# Designing an antibody against a YlxR family protein

The target is a YlxR family protein from Congzhengia, possibly a single domain of it.

Target sequence: MGKHIPIRECICCRRKDEKQNYCRIVKTKEGFFVDSTHKKEGRGAYICPACLNDPALLKKRPLDRAFRQKVPEGVYAALADAREGKA

Starting antibody Fv, numbered sequentially along each chain: VH: EVQLVESGAEVKKPGSSVKVSCMASGGTFSSKYYSWVRQAPGQGLEWMGGIIPLYGTTNYAQKFQGRVTITADASTSTVYMELSSLRSEDTAVYYCARIFFPNTESGLSYVMDVWGQGTTVTVSS VL: QSALTQPASLSGSPGQSITISCSGSSSDPGLIASASWYQQHPGKAPKLIIYDVSKRPSGVSDRLSGSKSGTTASLTISGLQAEDEADYYCSSGDLDLTEVFGGGTKLTVL

A model of the two together, with the target as the first chain:
Amino acid sequence: MGKHIPIRECICCRRKDEKQNYCRIVKTKEGFFVDSTHKKEGRGAYICPACLNDPALLKKRPLDRAFRQKVPEGVYAALADAREGKA
Amino acid sequence: EVQLVESGAEVKKPGSSVKVSCMASGGTFSSKYYSWVRQAPGQGLEWMGGIIPLYGTTNYAQKFQGRVTITADASTSTVYMELSSLRSEDTAVYYCARIFFPNTESGLSYVMDVWGQGTTVTVSS
Amino acid sequence: QSALTQPASLSGSPGQSITISCSGSSSDPGLIASASWYQQHPGKAPKLIIYDVSKRPSGVSDRLSGSKSGTTASLTISGLQAEDEADYYCSSGDLDLTEVFGGGTKLTVL
Repeated sequence: MGKHIPIRECICCRRKDEKQNYCRIVKTKEGFFVDSTHKKEGRGAYICPACLNDPALLKKRPLDRAFRQKVPEGVYAALADAREGKA
Repeated sequence: EVQLVESGAEVKKPGSSVKVSCMASGGTFSSKYYSWVRQAPGQGLEWMGGIIPLYGTTNYAQKFQGRVTITADASTSTVYMELSSLRSEDTAVYYCARIFFPNTESGLSYVMDVWGQGTTVTVSS
Repeated sequence: QSALTQPASLSGSPGQSITISCSGSSSDPGLIASASWYQQHPGKAPKLIIYDVSKRPSGVSDRLSGSKSGTTASLTISGLQAEDEADYYCSSGDLDLTEVFGGGTKLTVL
């Protein structure tokens, strides 16, 4: 059997793909991270590249819904920064 | 390589307004966070506010609330800072800076990693 | 009035080590949790030298180091040189996109 790569759903568009194709944001007790390893322990949210590159979708604050809390503006700014090069 | 180039020096009368520009080059503009920081002669650095051009989100230091307006124009990759009701105390060098958000052990952090060269604004009668 | 307190001036001799303090408030102990430091030579824009308390950007000398203890962040410059004569600012920003600078420290190398 080949390697199994878990499937994740984009929090914006609900499209499913292999997790390494998505940008992951994780919340831990230490804070929020843009998790480039996809292995950091914590509650994660996934965004596909198409939605990551659509500022109108990010303005709707999809992370707030995913984490069920107000997510600081700096996390959204870091997300926008990550679309240029994976953080 | 990202560079921030500010507009030239200005001489203004008390009661007028000034609008300083900061053009970003060598990178993506809309997705970054930009801040304005000023420094009066012989004084320290004072944060004024910032903007995320992608979202249009602004945040201002309480001291400048009501007098400062920060805007952005994505078509020219330029951030603007306008300060109204100028007083002699507003004589300063005005810097723009770009924010970088590194992952750290304690979560996301932010730093001002690129600075403009500064714009001298002189307010005199 | 800055929430971050720095000494206004410090001096040292070439070859010595010097430490610049940046004290936060006990009422906001997280203020210096991700402190940054900026160096500014006369007539120049500030330059980032330390972020996240102790991390150096590429190109910054390993003679500069940062640390924290309690509500105080510290910048240490070892092997003091004439080029270290500058103004030094600590800074704290948060993810709600607010920023505060310390009052600055003028370092003189004698």

Every structure and binding outcome here is a computed prediction, with no experimental measurement behind it.

## Heavy CDR1 and CDR3

What does heavy T28N do? Thr28 packs against target Glu84 and hydrogen-bonds to it.

Result: Predicted binding is unchanged. Asn28 reaches Glu84 through a backbone hydrogen bond, so threonine's packing seems dispensable. The starting design remains the baseline.

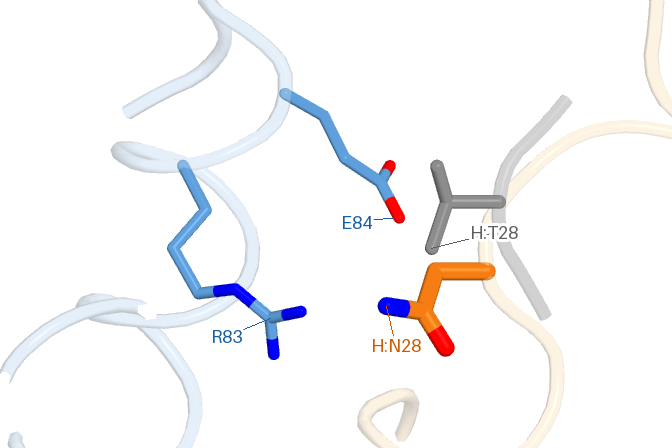
Heavy T28N beside target Arg83 and Glu84, with the old side chain gray, the new one orange and target residues blue. Dashes in these pictures mark polar contacts in a single prediction; only those that persist from model to model count as bonds in the text.

How about heavy F101Y? Phe101 lies against Gly74, Ala77 and Ala78 on a target helix.

Result: The model rates this design less likely to bind, and it is dropped. Tyr101 keeps both alanines, leaves Gly74 and contacts Asp81, partly through a backbone hydrogen bond. A hydroxyl may suit this largely nonpolar patch poorly.

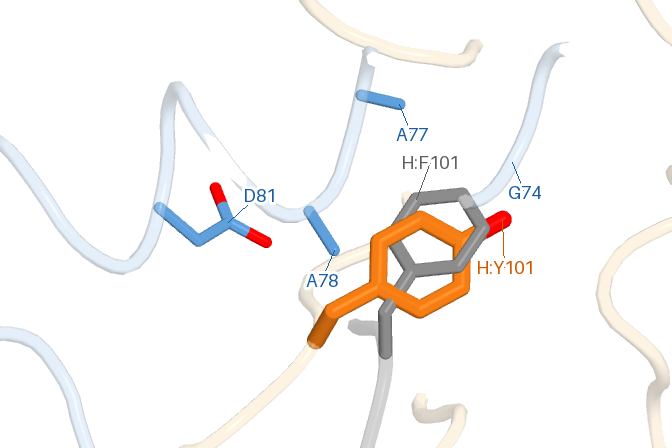
Heavy F101Y with target Gly74, Ala77, Ala78 and Asp81.

What happens with heavy N103R and E105R together? Asn103 packs on target Val34 and hydrogen-bonds to its backbone, while Glu105 grazes target Phe33.

Result: Predicted binding is reduced, so the baseline stays. The model cannot place the antibody reliably. Two bulky, positive side chains may fit badly beside this hydrophobic strand, though either could be responsible.

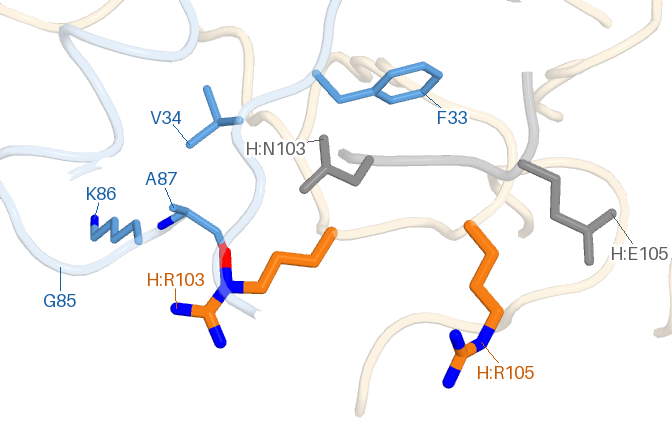
Heavy N103R and E105R with target Phe33, Val34 and residues Gly85 to Ala87.

## Heavy CDR2 and the other loops along the helices

What comes of pairing heavy I52L with heavy T104S? Ile52 only brushes target Glu73 and Ala77, and Thr104 is just within reach of target Phe33.

Result: Predicted binding is improved, and this design becomes the baseline. Leu52 packs on target Ala77 and Ala80, light Leu97 also gains Ala77, and heavy Tyr55 shifts toward target Pro55 and Ala80. Ser104 stays peripheral. Leucine, which branches farther from the backbone than isoleucine, may cover the alanines better, but neither mutation is tested alone.

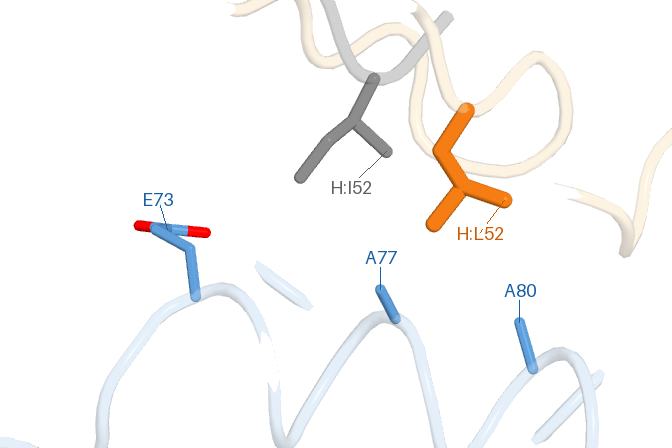
Heavy I52L with target Glu73, Ala77 and Ala80.

How do heavy L54R and light L95V fare? Leu54 skims target Leu52, Asn53, Pro55 and Ala80. Leu95 packs on target Pro72 and Gly74, with a backbone-to-backbone hydrogen bond to the glycine.

Result: By the model, this design is far less likely to bind, and it is discarded. No dependable pose emerges. Arginine may be repelled by nearby target Arg83, or the shorter valine may fit poorly against Pro72.

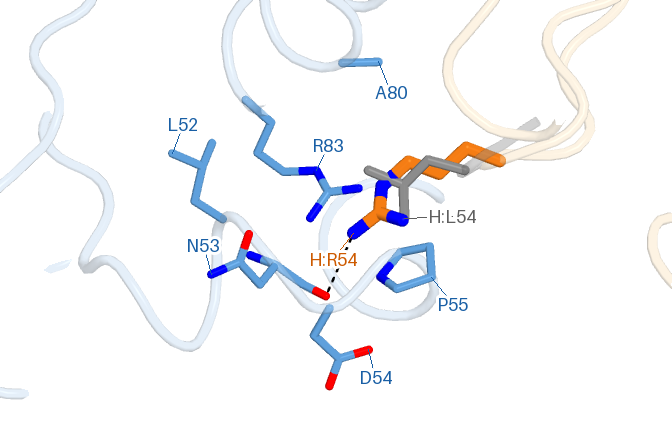
Heavy L54R with target Leu52 to Pro55, Ala80 and Arg83.

What does removing a hydroxyl with heavy Y55F do? Tyr55 hydrogen-bonds to the backbone of target Leu52 and rests on target Pro55, Leu57, Leu58 and Ala80.

Result: Predicted binding is about the same, and the baseline keeps tyrosine. Phe55 sits instead against target Lys59, Arg61, Glu73 and Tyr76. The new packing may make up for the lost hydrogen bond.

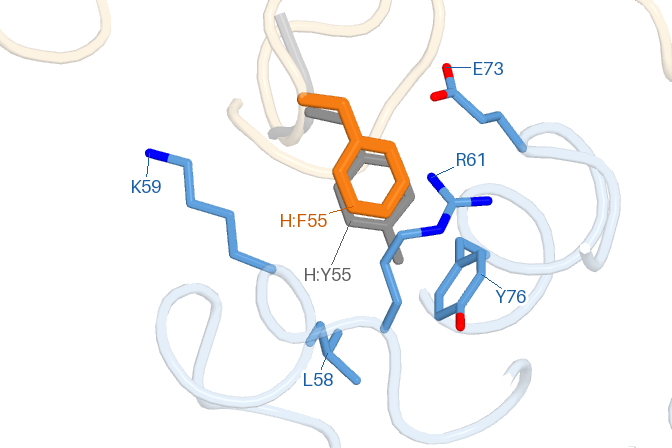
Heavy Y55F with target Leu58, Lys59, Arg61, Glu73 and Tyr76, the old binder overlaid on the new pose.

What about heavy T28D with heavy K32H? Thr28 contacts target Glu84, and Lys32 forms a salt bridge with target Asp81.

Result: Predicted binding is greatly reduced, leaving the baseline in place. The model finds no convincing arrangement for the complex. The likely trouble is charge: aspartate brings a negative group toward Glu84, while mostly neutral histidine is a poor substitute in a salt bridge.

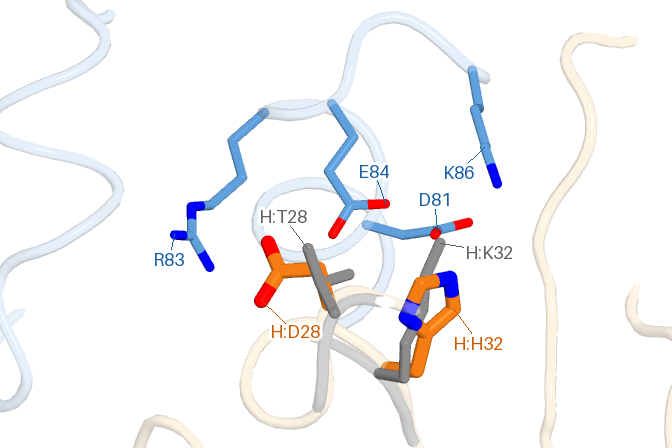
Heavy K32H and T28D overlaid on the earlier design's pose, with target Asp81, Arg83, Glu84 and Lys86.

And heavy K32L with light L97S? Lys32 pairs with target Asp81, while Leu97 covers target Glu73, Gly74 and Ala77.

Result: The model finds binding much less likely and gives no trustworthy pose, so neither mutation is kept. Leucine cannot form the salt bridge, and serine offers little hydrophobic surface. Both designs that replace Lys32 fare badly, which suggests its charge matters, although each carries a second mutation.

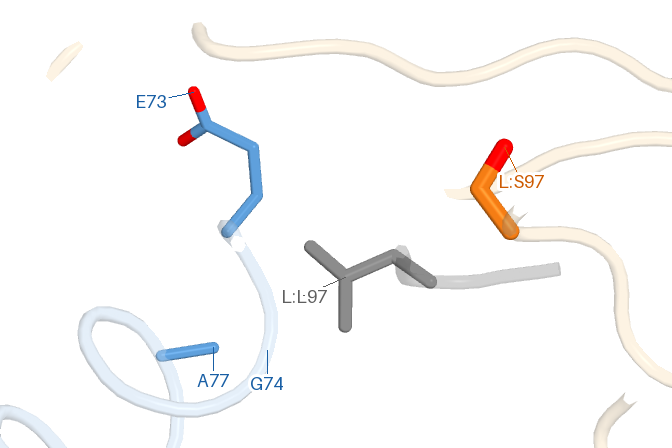
Light L97S overlaid on the earlier design's pose, with target Glu73, Gly74 and Ala77.

## Heavy CDR3 between strand and helix

What is the effect of heavy L108K? Leu108 nestles among target Phe32, Val34, Val75 and Ala78, and its backbone hydrogen-bonds to that of Phe32.

Result: Predicted binding is reduced, and Leu108 stays. The pose shifts, leaving Lys108 against target Phe33 alone, and heavy Asn103 loses its bond to Val34. Burying a charge in that hydrophobic pocket is probably too costly.

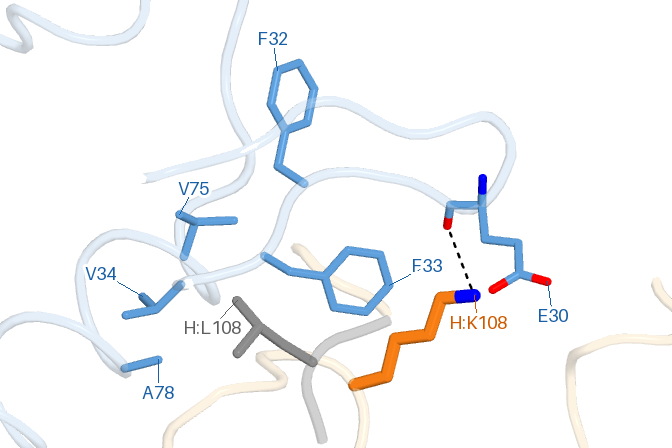
Heavy L108K with target Glu30, Phe32, Phe33, Val34, Val75 and Ala78.

How does heavy F101Y behave on the current baseline? Here Phe101 packs on target Ala77, Ala78 and Asp81.

Result: Again the design is less likely to bind, by the model, and is set aside. Tyr101 touches the same residues, so its contacts offer little explanation. The hydroxyl may give up water without gaining a good partner.

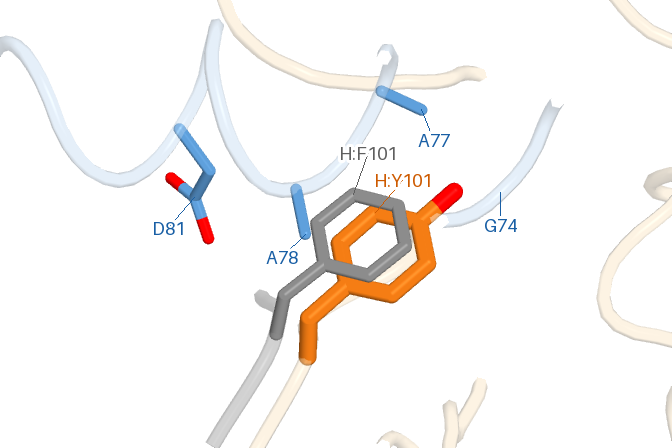
Heavy F101Y on the current baseline, with target Gly74, Ala77, Ala78 and Asp81.

What does heavy N103H change? Asn103 hydrogen-bonds to the backbone of target Val34.

Result: Predicted binding holds steady, as does the baseline. His103 loses the bond and only grazes target Ser36, while heavy Leu54 picks up target Pro55 and Arg83. The bond appears expendable, perhaps offset by those contacts.

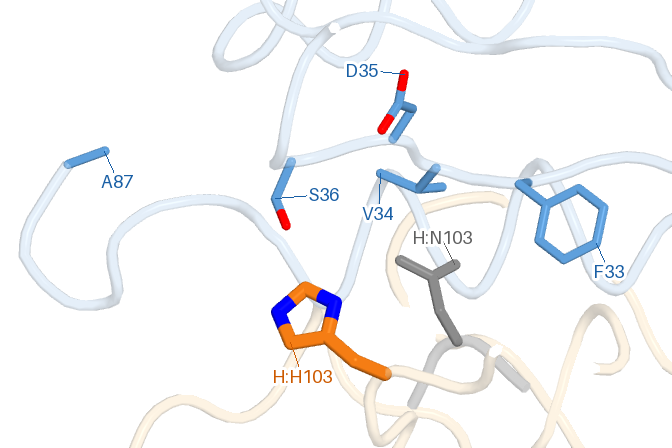
Heavy N103H with target Phe33 to Ser36 and Ala87.

What follows from heavy S106I plus light L95Y? Ser106 lightly touches target Glu30 and Phe33. Leu95 sits on target Pro72 and Gly74, bonded to the glycine's backbone.

Result: The pair reduces predicted binding and is not carried forward. Ile106 stays marginal. Tyr95 keeps Pro72 and the Gly74 bond, adding contact with target Gly31 and a hydrogen bond to Glu30's backbone. However, heavy Asn103 and Leu108 lose their bonds to the strand. The larger ring may displace heavy CDR3, though Ile106 could contribute.

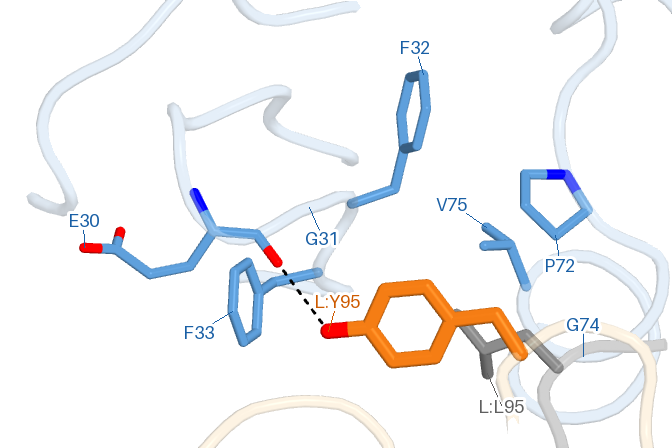
Light L95Y with target Glu30 to Phe33, Pro72, Gly74 and Val75.

Where does heavy S104I lead? Ser104 makes only glancing contact with target Phe33.

Result: Predicted binding is essentially unchanged, so serine stays. Ile104 packs on target Val34 and heavy Glu105 hydrogen-bonds to target Ser36, but heavy Asn103 and Leu108 lose their strand bonds. Gains and losses seem to cancel, so losing those bonds need not be harmful in itself.

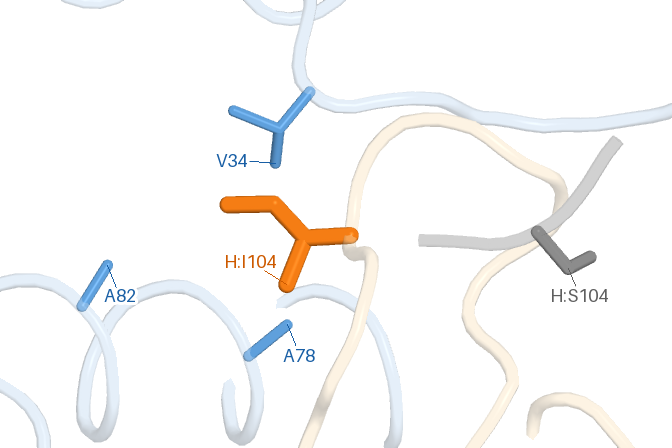
Heavy S104I with target Val34, Ala78 and Ala82, the old binder overlaid on the new pose.

## Heavy CDR2 and CDR3

What does heavy T57L do? Thr57 packs against target Leu58.

Result: Predicted binding is greatly improved, making this the new baseline. Leu57 spans target Leu58 and Glu73, and heavy Tyr55 gains target Tyr76, although heavy Leu52 loses Ala80. The longer, nonpolar side chain probably covers Leu58 and the carbon portion of Glu73 better than threonine can.

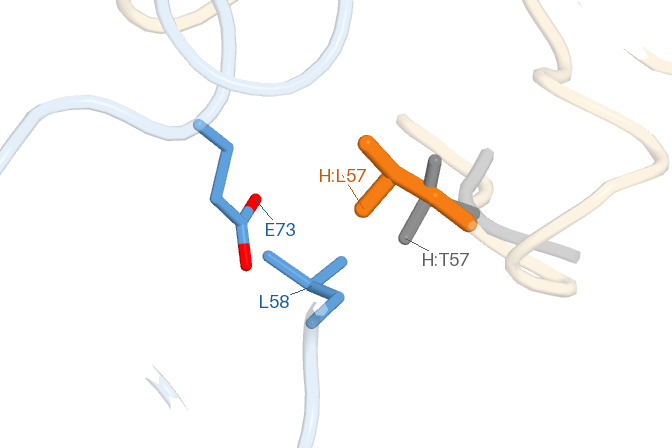
Heavy T57L with target Leu58 and Glu73.

What about heavy P102F? Pro102 has no consistent contact with the target.

Result: The model rates this design more likely to bind, and the baseline takes the mutation. Phe102 makes no steady contact either. Heavy Leu52 regains target Ala80, while light Leu95 and Leu97 each lose some packing. These contacts do not explain the gain; replacing proline may let the loop settle differently.

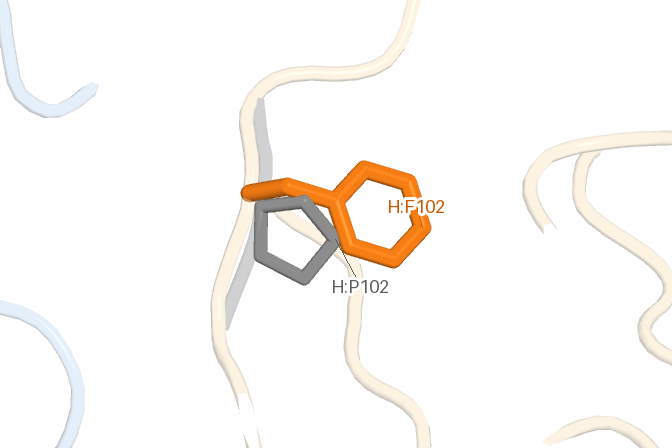
Heavy P102F, with no target residue near enough to be drawn.

## The whole interface

The best design carries heavy I52L, T57L, P102F and T104S. Its predicted binding is greatly improved over the start, and the model is confident in its interface.

Final sequence: VH: EVQLVESGAEVKKPGSSVKVSCMASGGTFSSKYYSWVRQAPGQGLEWMGGILPLYGLTNYAQKFQGRVTITADASTSTVYMELSSLRSEDTAVYYCARIFFFNSESGLSYVMDVWGQGTTVTVSS VL: QSALTQPASLSGSPGQSITISCSGSSSDPGLIASASWYQQHPGKAPKLIIYDVSKRPSGVSDRLSGSKSGTTASLTISGLQAEDEADYYCSSGDLDLTEVFGGGTKLTVL

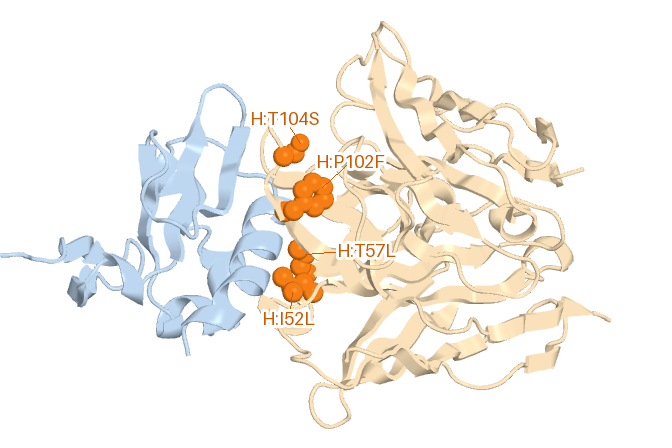
The final complex, with the target pale blue, the binder pale orange and side chains that differ from the start as orange spheres.

The predictions favor hydrophobic coverage of the target's helices. Leucine at heavy 57, against target Leu58 and Glu73, gives the clearest gain. Heavy Leu52 and Phe101 cover target Ala77, Ala78 and Ala80, while heavy 55 accepts either tyrosine or phenylalanine. Heavy Leu108 fills the pocket between strand and helix, and light Leu95 and Leu97 sit over target Pro72 and Gly74.

At the acidic edge formed by target Asp81 and Glu84, the model appears to prefer lysine at heavy 32 and a neutral, polar residue at heavy 28. Heavy 103 and 104 tolerate some variation, and phenylalanine beats proline at heavy 102 without steadily touching the target.

The predictions argue against lysine at heavy 108 and tyrosine at heavy 101. Less certainly, because the mutations come in pairs, they also discourage replacing heavy Lys32 or either light-chain leucine, placing aspartate at heavy 28, and adding arginine at heavy 54, 103 or 105.